Scientist: How does an antibody grip a helical surface where charged arginines lie among greasy leucines? The target is a magnesium transporter MgtE intracellular domain-containing protein from Pseudomonadota.

Target sequence: MLFRYFRSDDVFVRALRAAVASHRPAALHALLASHGDRAFAKALSDLSGRVIADALSMLPASNRAGVLNRLSLAARNRLRENEGSHARDSLYARSAASGSPLFLLW

Starting antibody Fv: VH: QVQLVQSGAEVKKPGSSVKVSCKASGGNFSDATVSWVRQAPGQGLEWMGGINLFFRVTNYAQKFQGRVTITADESTSTAYMELSSLRSEDTAVYYCARKPFYDNDDDSEKEVWGQGTLVTVSS VL: AIRMTQSPSSVSASVGDRVTITCRASQGIGDDLAWYQQKPGRAPKLLISTASILQSGVPSRFSGGGSGRGFTLTISSLQLEDFATYYCQQQFSTPLTFGQGTKVEIK

Colleague: The structures and binding effects here are all computed predictions, not measurements. Numbering is sequential along each chain. Binder residues carry VH or VL, and the others belong to the target.

Scientist: VH Phe54, in CDR-H2, lies against target Arg76 and Arg80. What does VH Phe54→Tyr do?

Colleague: Predicted binding is weaker. Tyrosine keeps both contacts and adds a hydrogen bond to Asn77, so the contacts don't explain the loss.

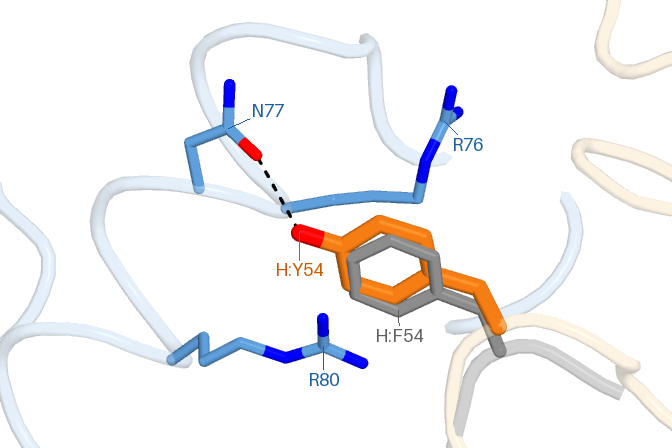
VH Phe54→Tyr, with the old side chain gray, the new one orange, and target Arg76, Asn77 and Arg80 blue. Throughout, dashed lines are the polar contacts of just the one model drawn; the text follows the consensus of the predictions, so the two can differ.

Scientist: In CDR-L3, the backbone of VL Gln91 hydrogen-bonds to Arg70. What about VL Gln91→Trp?

Colleague: It scores far below the starting design. The variant cannot be placed reliably on the target, perhaps because the bulky indole doesn't fit here.

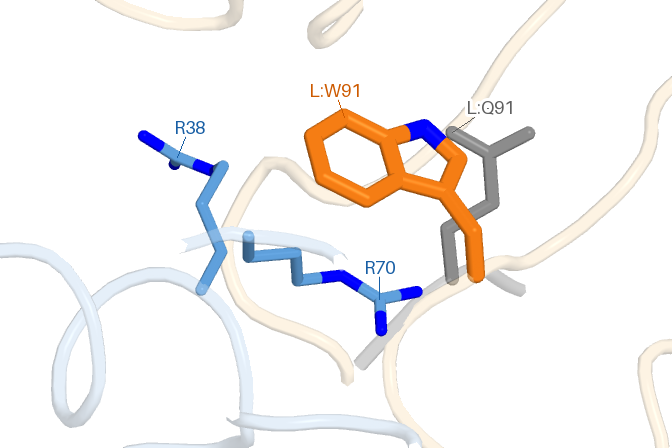
VL Gln91→Trp with target Arg38 and Arg70.

Scientist: VH Arg56, in CDR-H2, has no consistent target contact. And VH Arg56→Gly?

Colleague: The calculation favors it, making it the best design so far. Glycine has no consistent contact either. Removing a positive charge may suit this arginine-rich site, or glycine may ease the loop's turn.

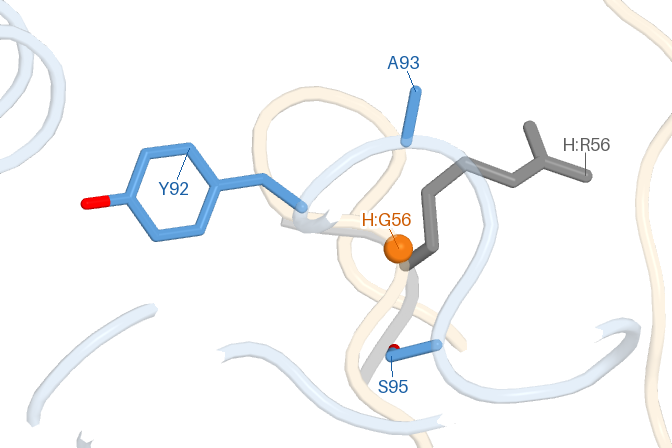
VH Arg56→Gly with target Tyr92, Ala93 and Ser95.

Scientist: VH Asp103, in CDR-H3, touches Ser72, hydrogen-bonds to the Leu73 backbone and forms a salt bridge with Arg76. Suppose we add VH Asp103→Glu?

Colleague: That variant is inferior by the score. Glutamate keeps the hydrogen bond and touches Ser72 and Leu73, but loses the salt bridge. Its extra methylene probably carries the carboxylate out of position.

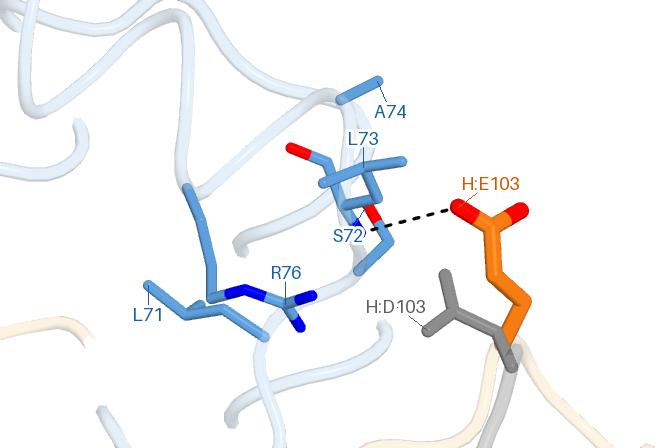
VH Asp103→Glu with target Ser72, Leu73 and Arg76.

Scientist: VH Thr58, in CDR-H2, only grazes Ala65. How does VH Thr58→Val fare?

Colleague: It is predicted to bind much more weakly. Valine brushes Trp106, and the binder shifts on the target. The two side chains are similar in size, so the hydroxyl may help hold the loop's shape.

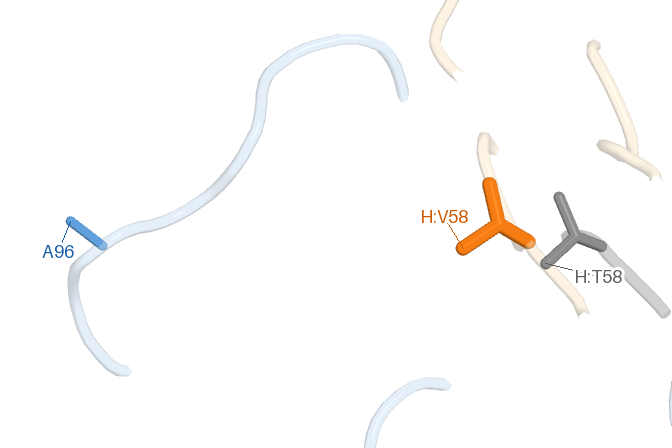
VH Thr58→Val with target Ala96.

Scientist: Its neighbor VH Val57 rests against Ala65, Leu68 and Leu104. What happens with VH Val57→Met?

Colleague: The calculation strongly disfavors it. Methionine touches Arg64, Ala65 and Leu68, leaving Leu104, and the binder moves. A longer side chain may not fit where compact valine sits.

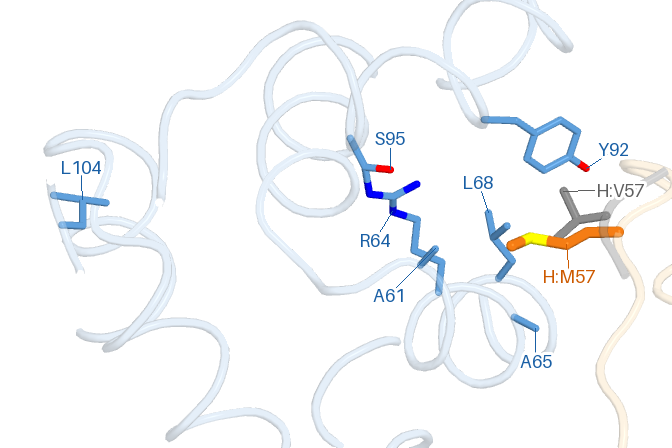
VH Val57→Met with target Arg64, Ala65, Leu68 and Leu104.

Scientist: VH Ile51, in the same loop, makes no lasting target contact. What of VH Ile51→Thr?

Colleague: Predicted binding is far weaker. Threonine makes none either, so the cause is probably indirect. Isoleucine may support the loop through hydrophobic packing that a smaller, polar residue cannot supply.

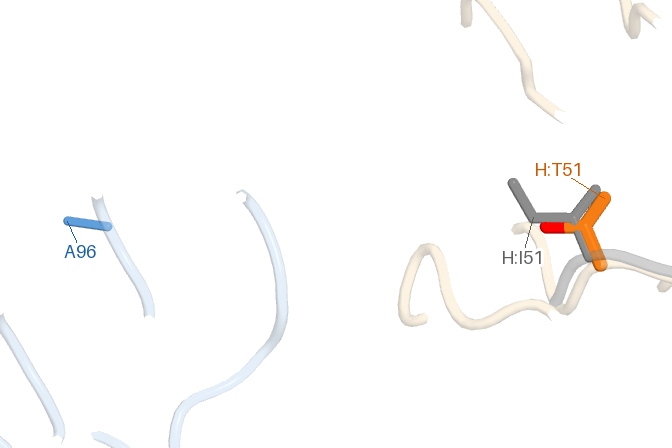
VH Ile51→Thr with target Ala96.

Scientist: VL Asp31, in CDR-L1, forms a salt bridge with Arg38. How about VL Asp31→Asn?

Colleague: It scores far below the best design so far, and no reliable bound arrangement emerges. Asparagine has a similar shape without the charge, which suggests that the charge matters here.

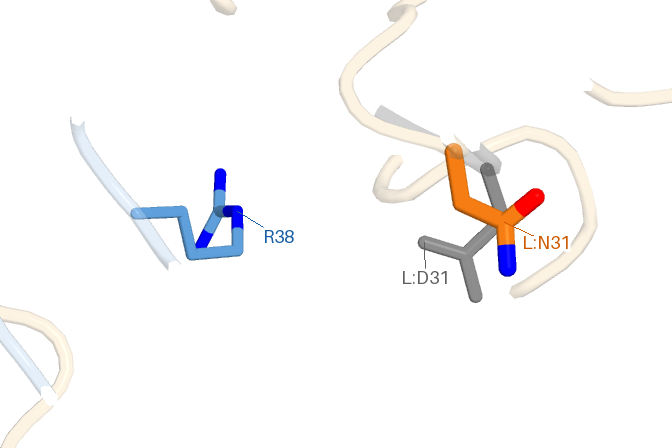
VL Asp31→Asn with target Arg38.

Scientist: VH Phe54 still touches Arg76 and Arg80, and its backbone now hydrogen-bonds to Arg80. What does VH Phe54→Trp give?

Colleague: It is predicted to bind more weakly. Tryptophan keeps those contacts and also reaches Leu73, leaving no evident cause for the decline.

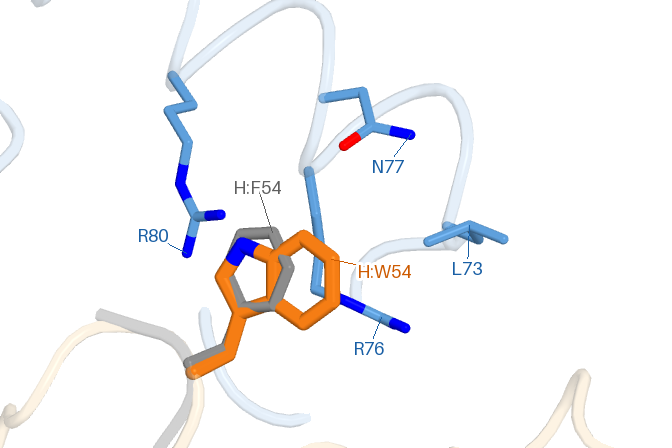
VH Phe54→Trp with target Leu73, Arg76 and Arg80.

Scientist: Take VL Gln91, with its backbone hydrogen bond to Arg70. What about VL Gln91→Asp?

Colleague: Predicted binding is stronger, and the change joins VH Gly56 in the best design so far. Aspartate keeps the backbone bond and adds a salt bridge to Arg70. Holding one arginine in two ways likely explains the gain.

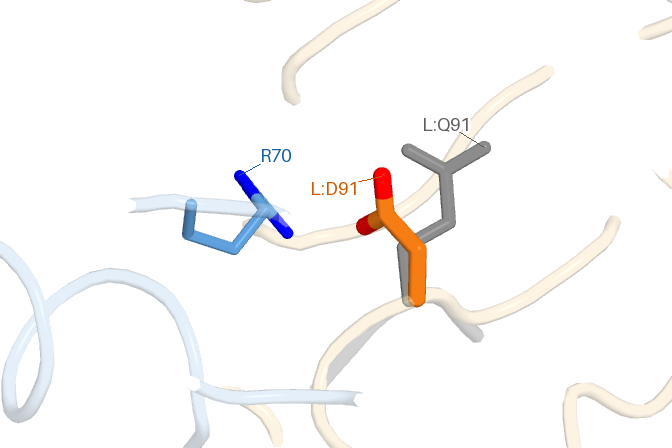
VL Gln91→Asp with target Arg70.

Scientist: With VL Asp91 making both those contacts, how does VL Asp91→Leu compare?

Colleague: It is far inferior by the score. The backbone bond survives, but this position's salt bridge goes. Elsewhere, VL Asp32 pairs with Arg70, and the VH Phe54 backbone regains a bond to Arg80 that the best design so far lacks. Apparently neither makes up for losing the carboxylate here.

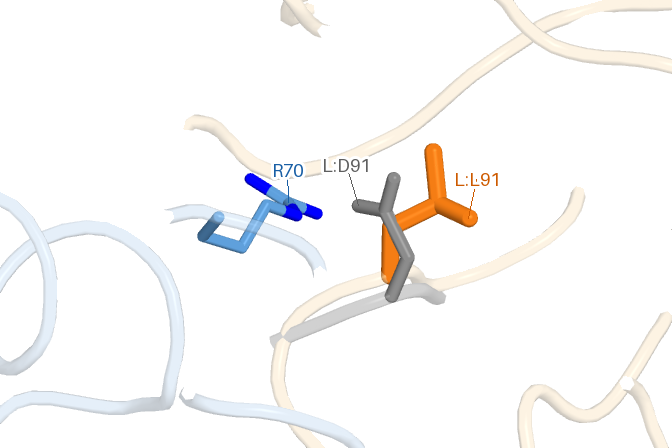
VL Asp91→Leu with target Arg70.

Scientist: VH Tyr102, in CDR-H3, has only glancing contact with Arg70. And VH Tyr102→Asp?

Colleague: This variant is predicted to bind more tightly and becomes the best design so far. Aspartate sits against Arg70 and forms a salt bridge. The VH Phe54 backbone bond to Arg80 returns, while VH Asp103 loses a packing contact with Leu73. A second carboxylate on Arg70 is the likely benefit, since a guanidinium group can engage several partners.

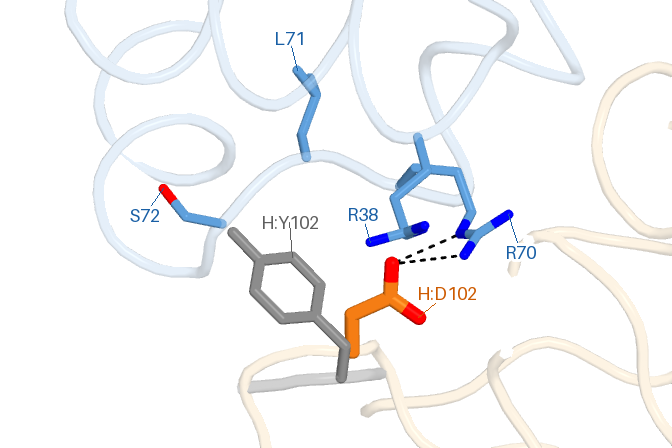
VH Tyr102→Asp with target Arg38, Arg70, Leu71 and Ser72.

Scientist: VH Val57 now rests against Ala65 and Leu68. How does VH Val57→Arg fare?

Colleague: Predicted binding is far weaker, and the variant finds no dependable position on the target. As with methionine, length may be the problem, here with the added cost of a positive charge beside nonpolar residues.

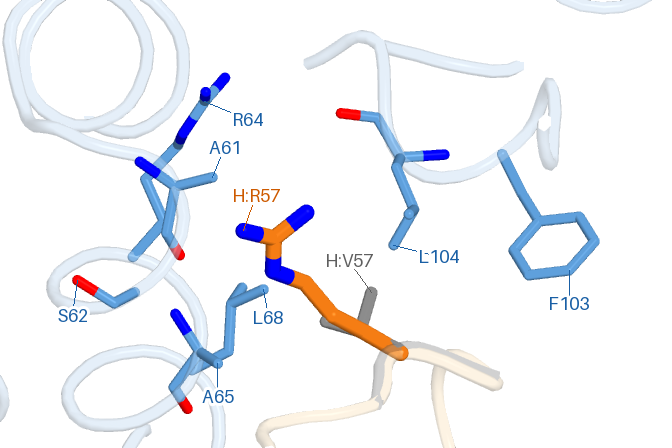
VH Val57→Arg, overlaid on the earlier design's pose, with target Arg64, Ala65, Leu68 and Leu104.

Scientist: In CDR-H3, VH Phe101 leans on Asn69 and Arg76. What does VH Phe101→Gln do?

Colleague: It is strongly disfavored by the calculation. Glutamine still touches Arg76 and hydrogen-bonds to the backbones of Asn69 and Leu71. VH Asp31 gains a salt bridge to Arg76, but VH Asp103 loses its own, and VH Asn52 loses its bond to the Leu68 backbone. The ring may organize its neighbors in a way the new polar contacts cannot.

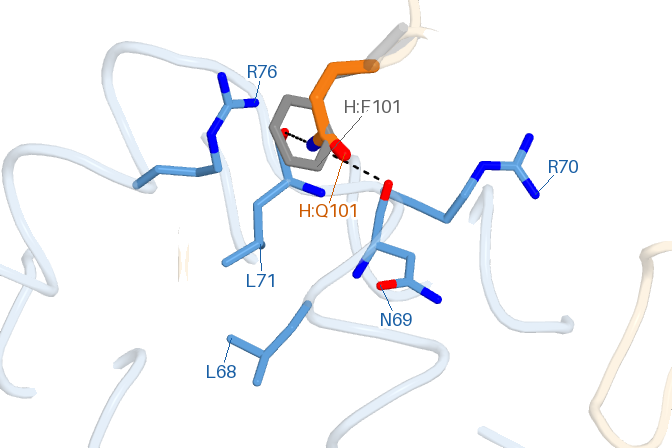
VH Phe101→Gln with target Leu68, Asn69, Leu71 and Arg76.

Scientist: VH Phe54 lies against Arg76 and Arg80, with its backbone bonded to Arg80. What does VH Phe54→Tyr do in this background?

Colleague: It scores about level with the best design so far, and phenylalanine stays. Tyrosine keeps those contacts and again adds a hydrogen bond to Asn77. The same change is disfavored in the starting design, so its effect seems to depend on the rest of the binder.

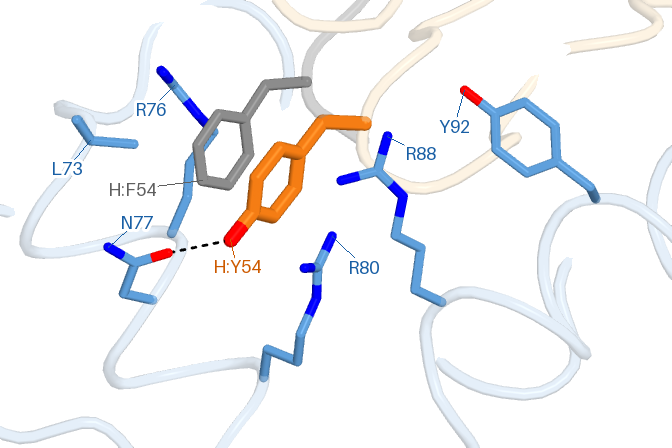
VH Phe54→Tyr with target Leu73, Arg76, Asn77 and Arg80.

Scientist: VL Ser93, in CDR-L3, just brushes Asp37. What about VL Ser93→Gly?

Colleague: Predicted binding is essentially unchanged, so serine is kept. Glycine also grazes Asp37, and VH Val57 picks up contact with Leu104. The serine side chain probably contributes little.

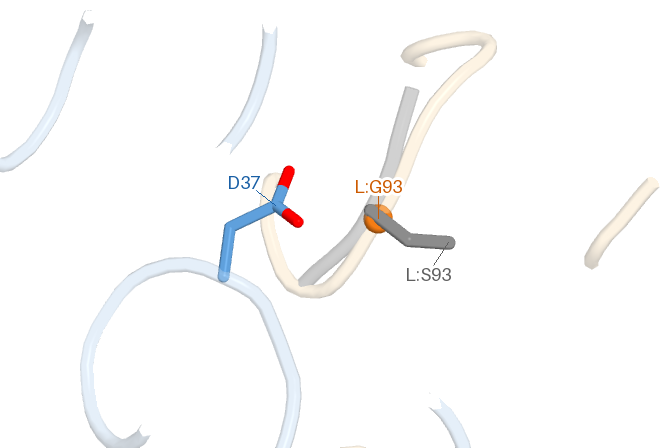
VL Ser93→Gly with target Asp37.

Scientist: Which design is best overall?

Colleague: The one carrying VH Arg56→Gly/VH Tyr102→Asp/VL Gln91→Asp. It scores far above the starting design, and its interface is predicted with confidence.

Final antibody Fv: VH: QVQLVQSGAEVKKPGSSVKVSCKASGGNFSDATVSWVRQAPGQGLEWMGGINLFFGVTNYAQKFQGRVTITADESTSTAYMELSSLRSEDTAVYYCARKPFDDNDDDSEKEVWGQGTLVTVSS VL: AIRMTQSPSSVSASVGDRVTITCRASQGIGDDLAWYQQKPGRAPKLLISTASILQSGVPSRFSGGGSGRGFTLTISSLQLEDFATYYCQQDFSTPLTFGQGTKVEIK

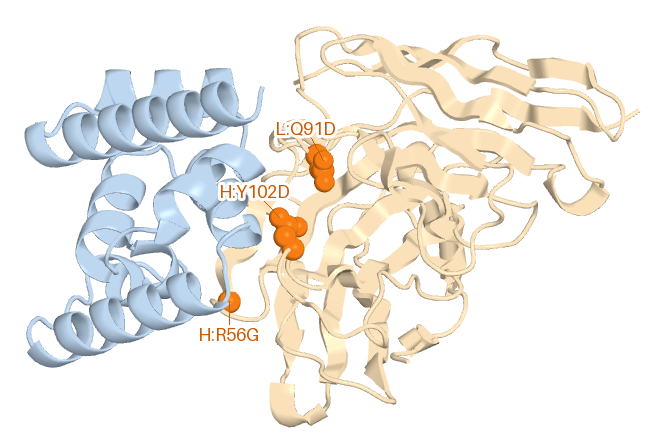
The whole final complex, with the target pale blue, the binder pale orange, and the side chains that differ from the start as orange spheres.

Scientist: So what does this target want from a binder?

Colleague: The predictions favor well-placed carboxylates facing its arginines: VL Asp31 and VL Asp32 at Arg38, VL Asp91 and VH Asp102 at Arg70, and VH Asp103 at Arg76, where aspartate is preferred to the longer glutamate. They also favor the rings of VH Phe54 and VH Phe101 against Arg76, and compact, nonpolar VH Val57 against Ala65 and Leu68. Behind those contacts, they favor keeping VH Ile51 and VH Thr58, with glycine rather than arginine at VH position 56.

By the same predictions, avoid removing the charge from VL Asp31 or VL Asp91, putting a bulky side chain at VL position 91, or lengthening the one at VH position 57. An extra hydrogen bond is not enough reason for a change: neither tyrosine at VH position 54 nor glutamine at VH position 101 improves predicted binding.